The target is the PRC barrel domain of RimM, a ribosome maturation factor, from Solibacter usitatus.

Target sequence: EGEYFESDLIGCEVVDRQSGQSLGKVSAWDDGGGSGLLVVGDLLIPFARAICVEINPAAKRITVELPEGL

The binder is a nanobody of 124 residues, starting from this sequence: QVQLVESGGGLVQAGGSLRLSCAASGFTVSDYSMGWYRQAPGKQRELVAAINSVAITFYGDSVKGRFTISRGNAKNTVYLQMNSLSVEDTAVYYCARWPSPKVFKRSADAKAYWGQGTQVTVSS

The site on the target combines nonpolar strand residues, including L37, L43, L44, I45 and P46, with loops carrying I51, L66, P67 and L70. It also takes in the acidic D30 and D42 and the glycines G32, G33 and G41. Numbering is sequential along each chain and follows no antibody scheme.

Nothing here is measured in a laboratory: structures and effects alike are computed predictions. Each round makes one or two swaps in the running best, the top-ranked binder so far.

The first round pairs P99→L with K102→L in the binder's CDR3 loop. P99 only grazes target E68 and L70, while K102 rests on target I51. The pair is evaluated for its effect on binding, and the predicted call is favorable, so both swaps are carried forward. L99 remains marginal, whereas L102 meets target P67 as well as I51. Leucine plausibly suits this nonpolar patch better than a charged lysine, although neither swap is tested alone.

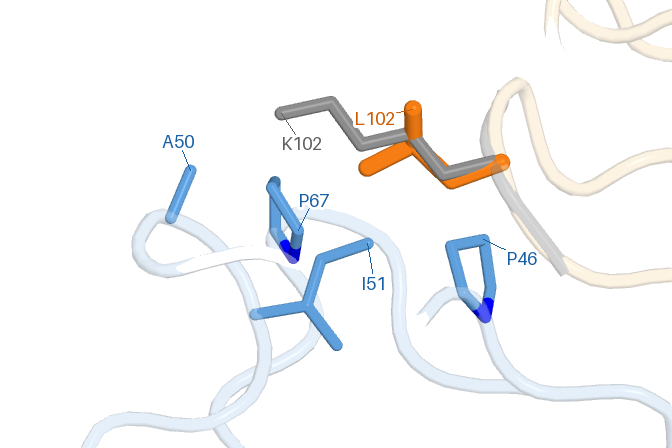
K102→L near target P46, A50, I51 and P67, with the old side chain in gray, the new one in orange and target residues in blue. Throughout, dashed lines are the polar contacts of just the one model drawn; some don't hold up in repeat predictions, and the text doesn't count them.

Next comes F58→Y in CDR2, where the phenylalanine lies against target D30, L37 and L44. With the running best as the baseline, the swap keeps predicted affinity about level, and it is not adopted. Tyrosine touches the same residues, which suggests that the ring does the work and the added hydroxyl is simply tolerated.

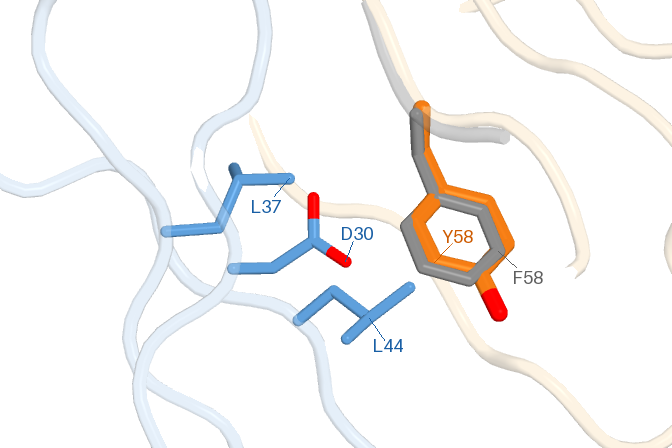
F58→Y beside target D30, L37 and L44.

The third round combines F58→Y with K105→G, replacing a CDR3 lysine that leans on target L43. What the pair does to this binder is lower its predicted affinity, and it is set aside. The modelled complex is too uncertain for contacts to be read. Since F58→Y alone is neutral, suspicion falls on the glycine, which removes a side chain and may loosen the loop.

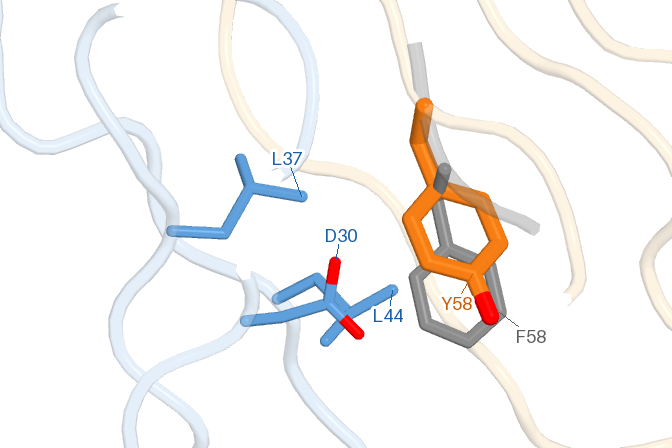
F58→Y, one swap of the pair, with target D30, L37 and L44.

K105→H gives that same neighbor of target L43 an imidazole ring. Carrying it, the binder forms an interaction predicted to be far stronger than that of the running best, and the swap is kept. Histidine still lies on target L43. Binder S107 settles against target D42, while some hydrogen bonds to D42 and a contact between binder I56 and target L37 disappear. A compact ring may fit better than a flexible lysine, but the contacts do not explain so large a gain.

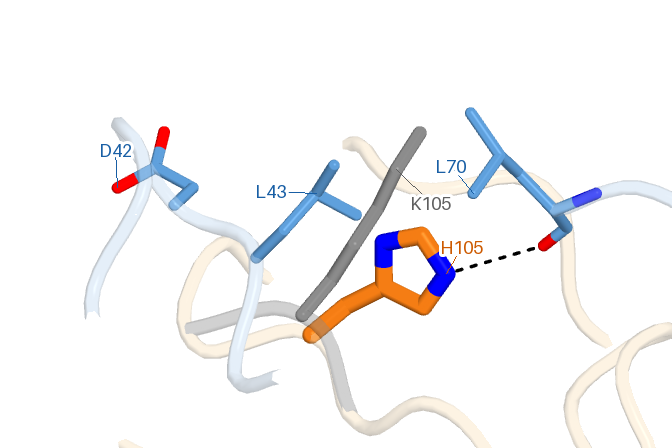
K105→H among target D42, L43 and L70.

S107→H enlarges the CDR3 serine that now rests against target D42. With this swap, the modelled association seems to deteriorate, so serine stays. The histidine hydrogen-bonds to D42, and binder H105 and R106 gain bonds to it too, but binder D109 also comes close to that acidic side chain. Repulsion between the carboxylates, or the cost of stripping water from polar groups, may outweigh the new bonds.

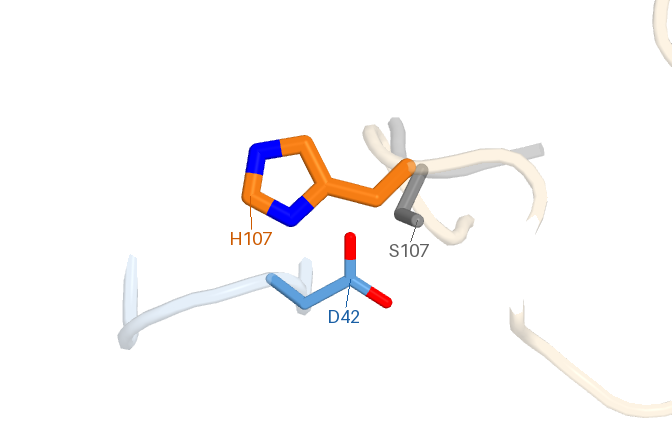
S107→H next to target D42.

R106→K alters a CDR3 arginine that lies on target L44, hydrogen-bonds to the backbone of G41 and pairs backbone to backbone with D42. The binder carrying it roughly matches the running best in predicted binding, and arginine is retained. Lysine loses the G41 bond but preserves the backbone pairing and sits against D42 and L44, so the G41 bond appears dispensable.

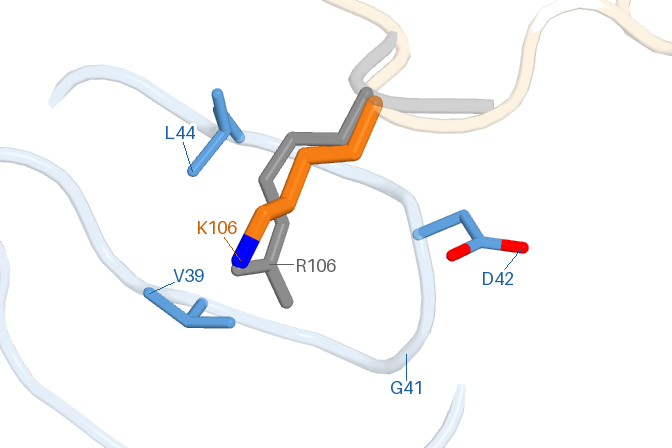
R106→K with target V39, G41, D42 and L44.

F104→H changes a CDR3 residue whose ring covers target L37 and L44 and whose backbone bonds to that of L44. The computed call on binding is strongly unfavorable, and the swap is dropped. Histidine keeps these contacts, so the likely difference is chemical: a smaller, polar ring is a poorer partner for leucine side chains.

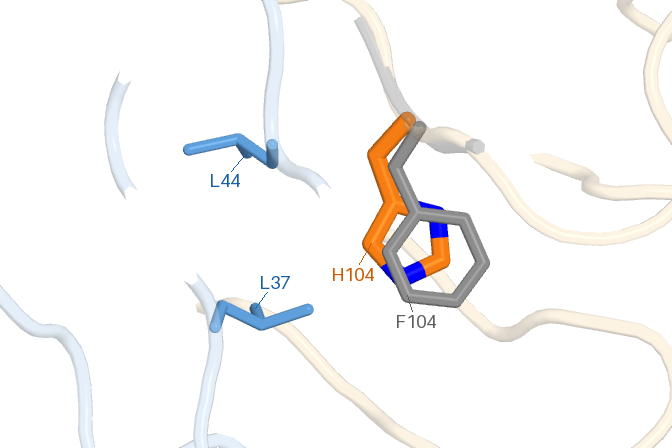
F104→H against target L37 and L44.

F58→T puts a short, polar side chain in place of the ring on target D30, L37 and L44. Relative to the running best, it lowers predicted affinity sharply and is rejected. Threonine still reaches L37 and adds a hydrogen bond to the backbone of target G32, but it lets go of D30 and L44. The bond apparently cannot repay the lost packing.

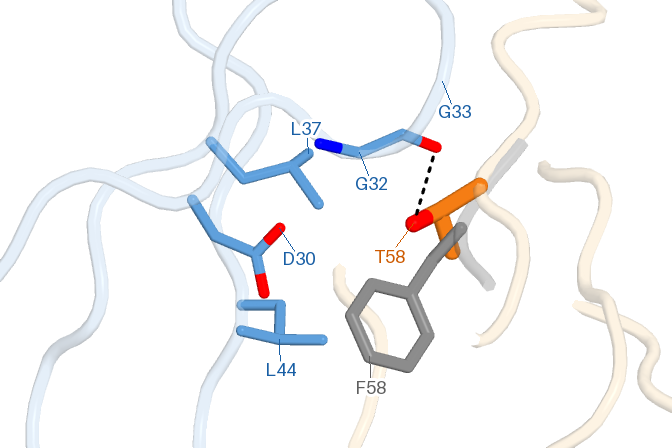
F58→T with target D30, G32, G33, L37 and L44.

S100→L replaces a CDR3 serine in contact with target L70. Its effect on this binder is to lower the expected affinity, and serine remains. Despite its size, leucine finds no lasting contact with the target, and binder P101 parts from target E68. The extra bulk may disturb how this stretch of loop sits.

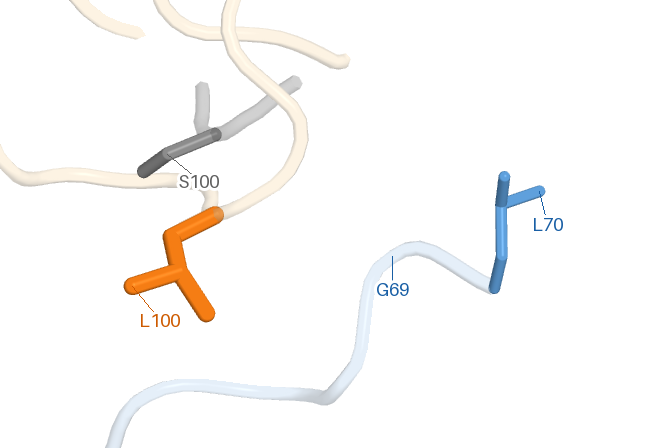
S100→L near target G69 and L70.

V54→L lengthens a CDR2 valine that has no consistent contact with the target. The resulting interaction is predicted to be stronger than that of the running best, and the swap is carried forward. Leucine reaches target I51, although the contact between binder P101 and target E68 is again lost. The added length probably lets it bury nonpolar surface that valine falls short of.

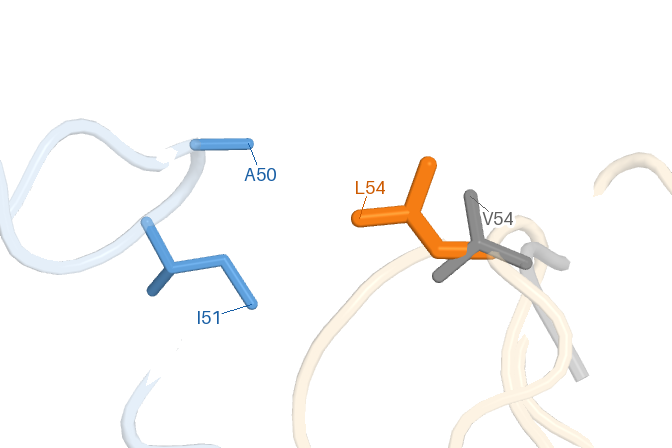
V54→L beside target A50 and I51.

F58→N sets an amide where the ring meets target D30, L37 and L44. With it, the modelled association seems to deteriorate greatly, and phenylalanine stays. Asparagine holds only L37, and the backbone bond between binder T57 and target G33 is lost. As with threonine, a small polar group seems unable to span this surface.

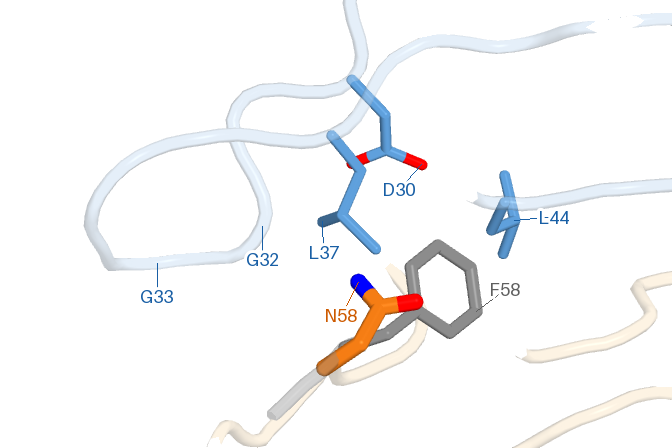
F58→N with target D30, G32, G33, L37 and L44.

F104→L exchanges a ring that now touches target L37, L44 and P46 for a branched hydrocarbon. This variant underperforms the running best in predicted binding by a wide margin and is discarded. Leucine retains L37, L44 and the backbone bond but misses P46, and binder V103 loses target I45. Taken with the histidine result, this suggests that the position needs both nonpolar character and the breadth of a phenyl ring.

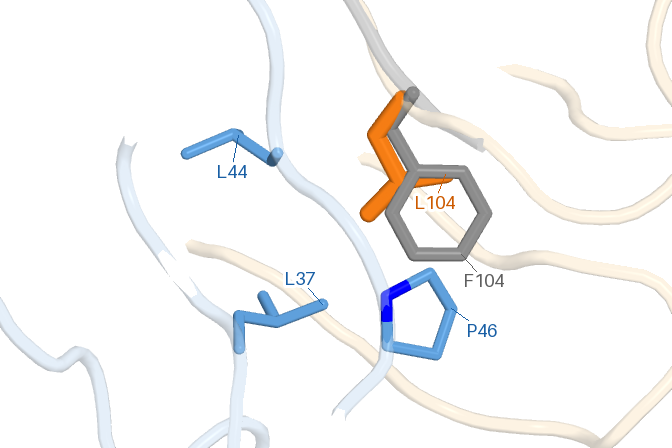
F104→L against target L37, L44 and P46.

H105→I replaces a histidine that, in the current running best, touches target L43 and L70 and hydrogen-bonds to the L70 backbone. Evaluated for its effect on binding, the swap draws an unfavorable prediction and is not kept. Isoleucine contacts only L43, and binder T57 loses its bond to target G33. Histidine's advantage may lie in offering a flat packing surface and a hydrogen bond together.

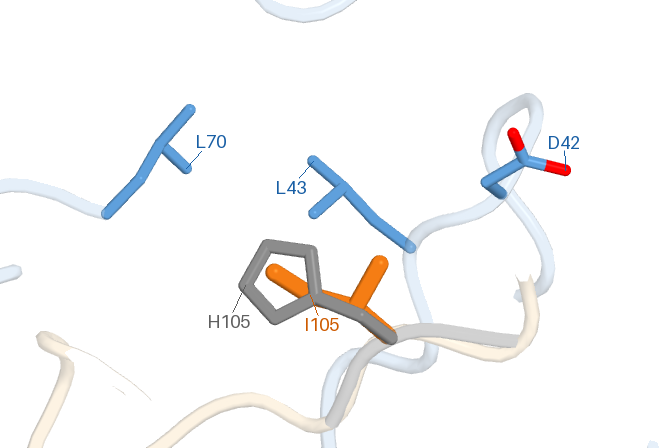
H105→I among target D42, L43 and L70.

T57→I changes the CDR2 residue whose backbone pairs with target G33. Against the running best, predicted affinity stays near baseline, and threonine is left in place. Isoleucine makes the same bond, as is reasonable for a contact that uses only main-chain atoms.

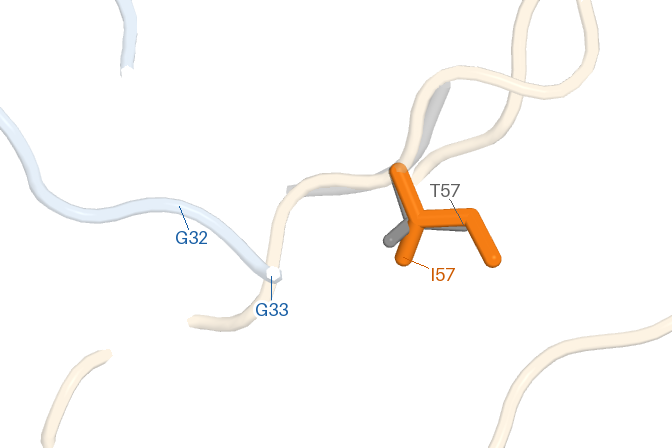
T57→I beside target G32 and G33.

The next round joins F58→S and F104→H, altering both rings that share target L37 and L44. Together they lower this binder's predicted affinity steeply, and neither is adopted. No reliable bound arrangement emerges, so contacts cannot be assigned. The loss agrees with the result for F104→H alone and with those for other small polar residues at binder position 58.

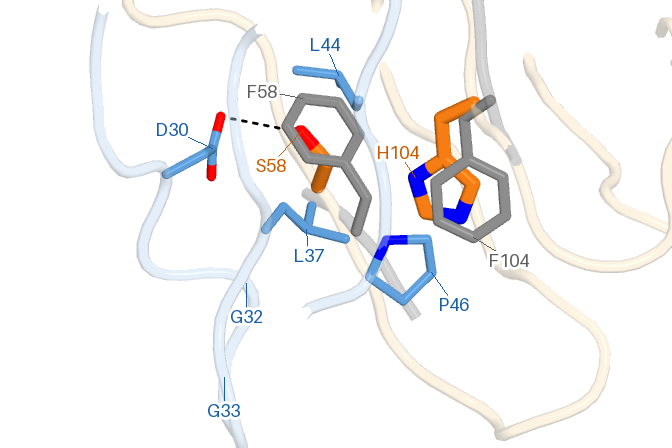
F58→S and F104→H with target D30, G32, G33, L37, L44 and P46.

F58→Y, at the ring on target D30, L37 and L44, is then paired with S107→G, at the serine against target D42. The binder's computed interaction about matches that of the running best, which stands. Tyrosine preserves the ring's contacts, glycine scarcely brushes D42, and binder D109 moves nearer that acid. The serine side chain seems to contribute little.

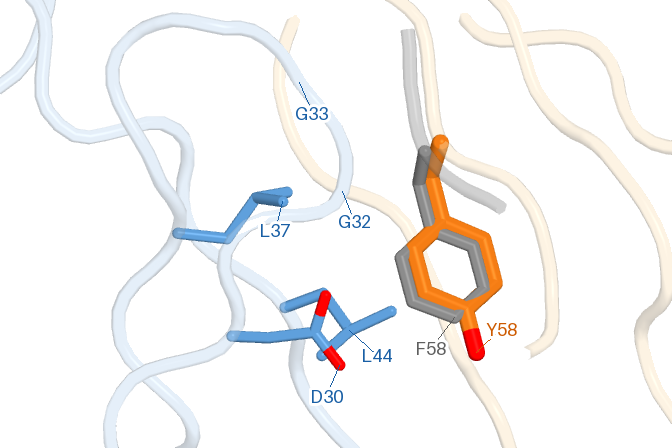
F58→Y, one swap of the pair, with target D30, G32, G33, L37 and L44.

Y59→D places a negative charge at a CDR2 position that only skims target G32. The modelled association seems to hold, and the running best is unchanged. Aspartate makes no persistent target contact, so the position probably lies too far to the side to matter much.

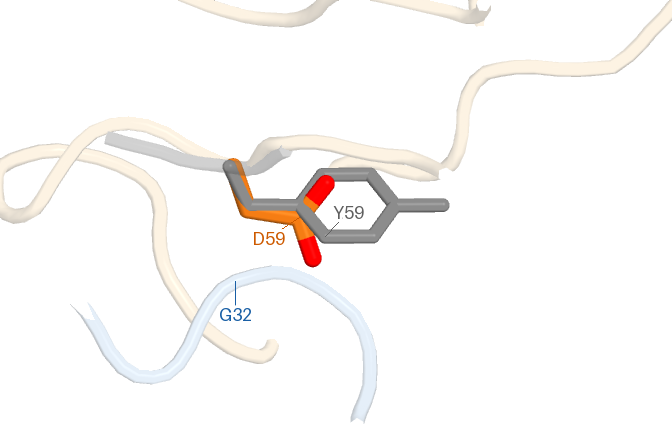
Y59→D near target G32.

R106→W brings a large aromatic group to the position contacting target G41, D42 and L44. This binder roughly equals the running best in predicted binding, and the swap is not taken up. Tryptophan keeps the backbone pairing with D42 and lies against D42 and L44. New hydrogen bonds to D42 appear, while the G41 bond and a salt bridge between binder K64 and target D30 vanish. These changes may offset one another, and a positive charge at 106 appears unnecessary.

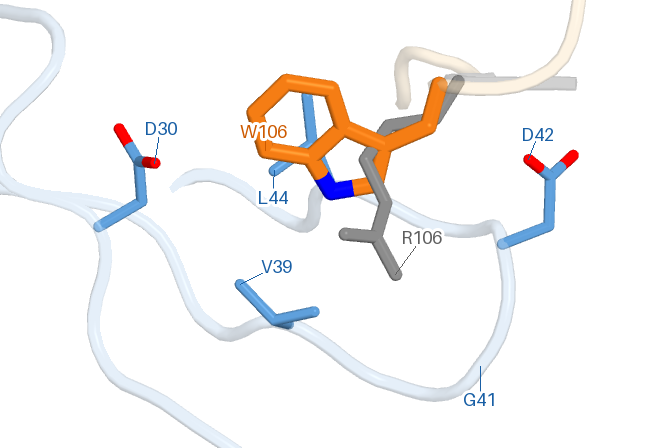
R106→W with target D30, V39, G41, D42 and L44.

S100→F and R106→I together replace the serine on target L70 and that same arginine. The predicted call on binding is unfavorable, and both are left behind. F100 spreads over target E68, G69 and L70, while I106 keeps the D42 and L44 contacts without the G41 bond. The earlier results at these positions make bulk at 100 the likelier cause, but neither swap is isolated.

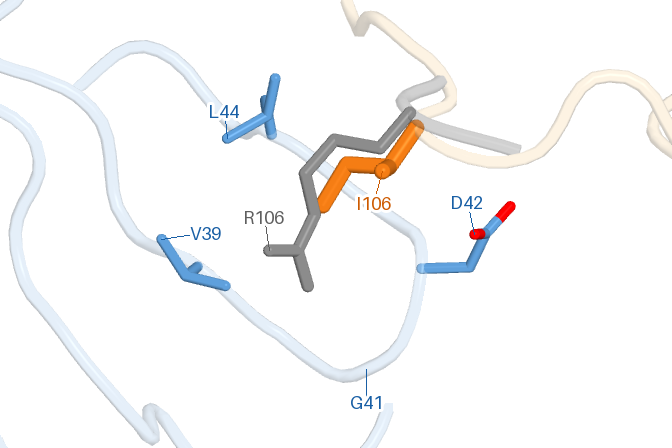
R106→I, one swap of the pair, with target V39, G41, D42 and L44.

The best design overall carries V54→L, P99→L, K102→L and K105→H. It is predicted to bind far better than the starting design, and its interface is modelled with confidence.

Final sequence: QVQLVESGGGLVQAGGSLRLSCAASGFTVSDYSMGWYRQAPGKQRELVAAINSLAITFYGDSVKGRFTISRGNAKNTVYLQMNSLSVEDTAVYYCARWLSPLVFHRSADAKAYWGQGTQVTVSS

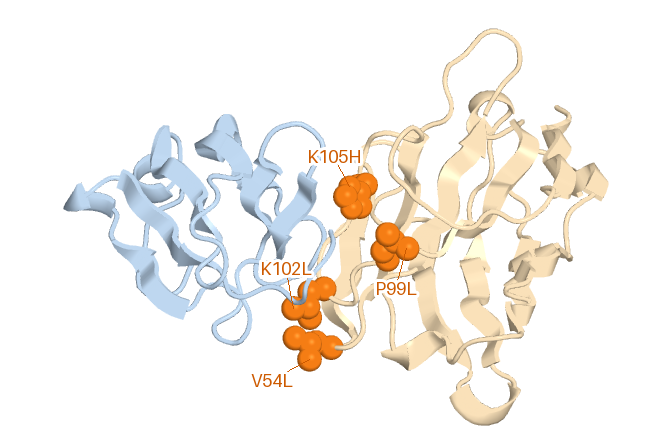
The whole final complex, with the target in pale blue, the binder in pale orange and the side chains that differ from the start as orange spheres.

For this target, the predictions favor above all two aromatic rings, at binder positions 58 and 104, over target L37 and L44. Position 58 accepts phenylalanine or tyrosine, while 104 does best with phenylalanine. Around them, binder V103 rests on target L43, I45 and L66, and the backbones of binder residues 104 and 106 pair with target L44 and D42. Histidine is the preferred residue at binder 105, beside target L43 and L70. Target I51 is best served by leucine at binder 54 and probably at 102, though the latter is assessed only together with P99→L.

The predictions leave some freedom at binder positions 57, 59 and 106, where contact is slight or runs largely through the backbone. They disfavor small polar residues at 58, histidine or leucine at 104, isoleucine and probably glycine at 105, and the bulkier replacements tried for the serines at 100 and 107. Extra hydrogen bonds to target D42 bring no dependable gain, and the favored binders are those that keep the target's nonpolar surface covered with well-fitting side chains.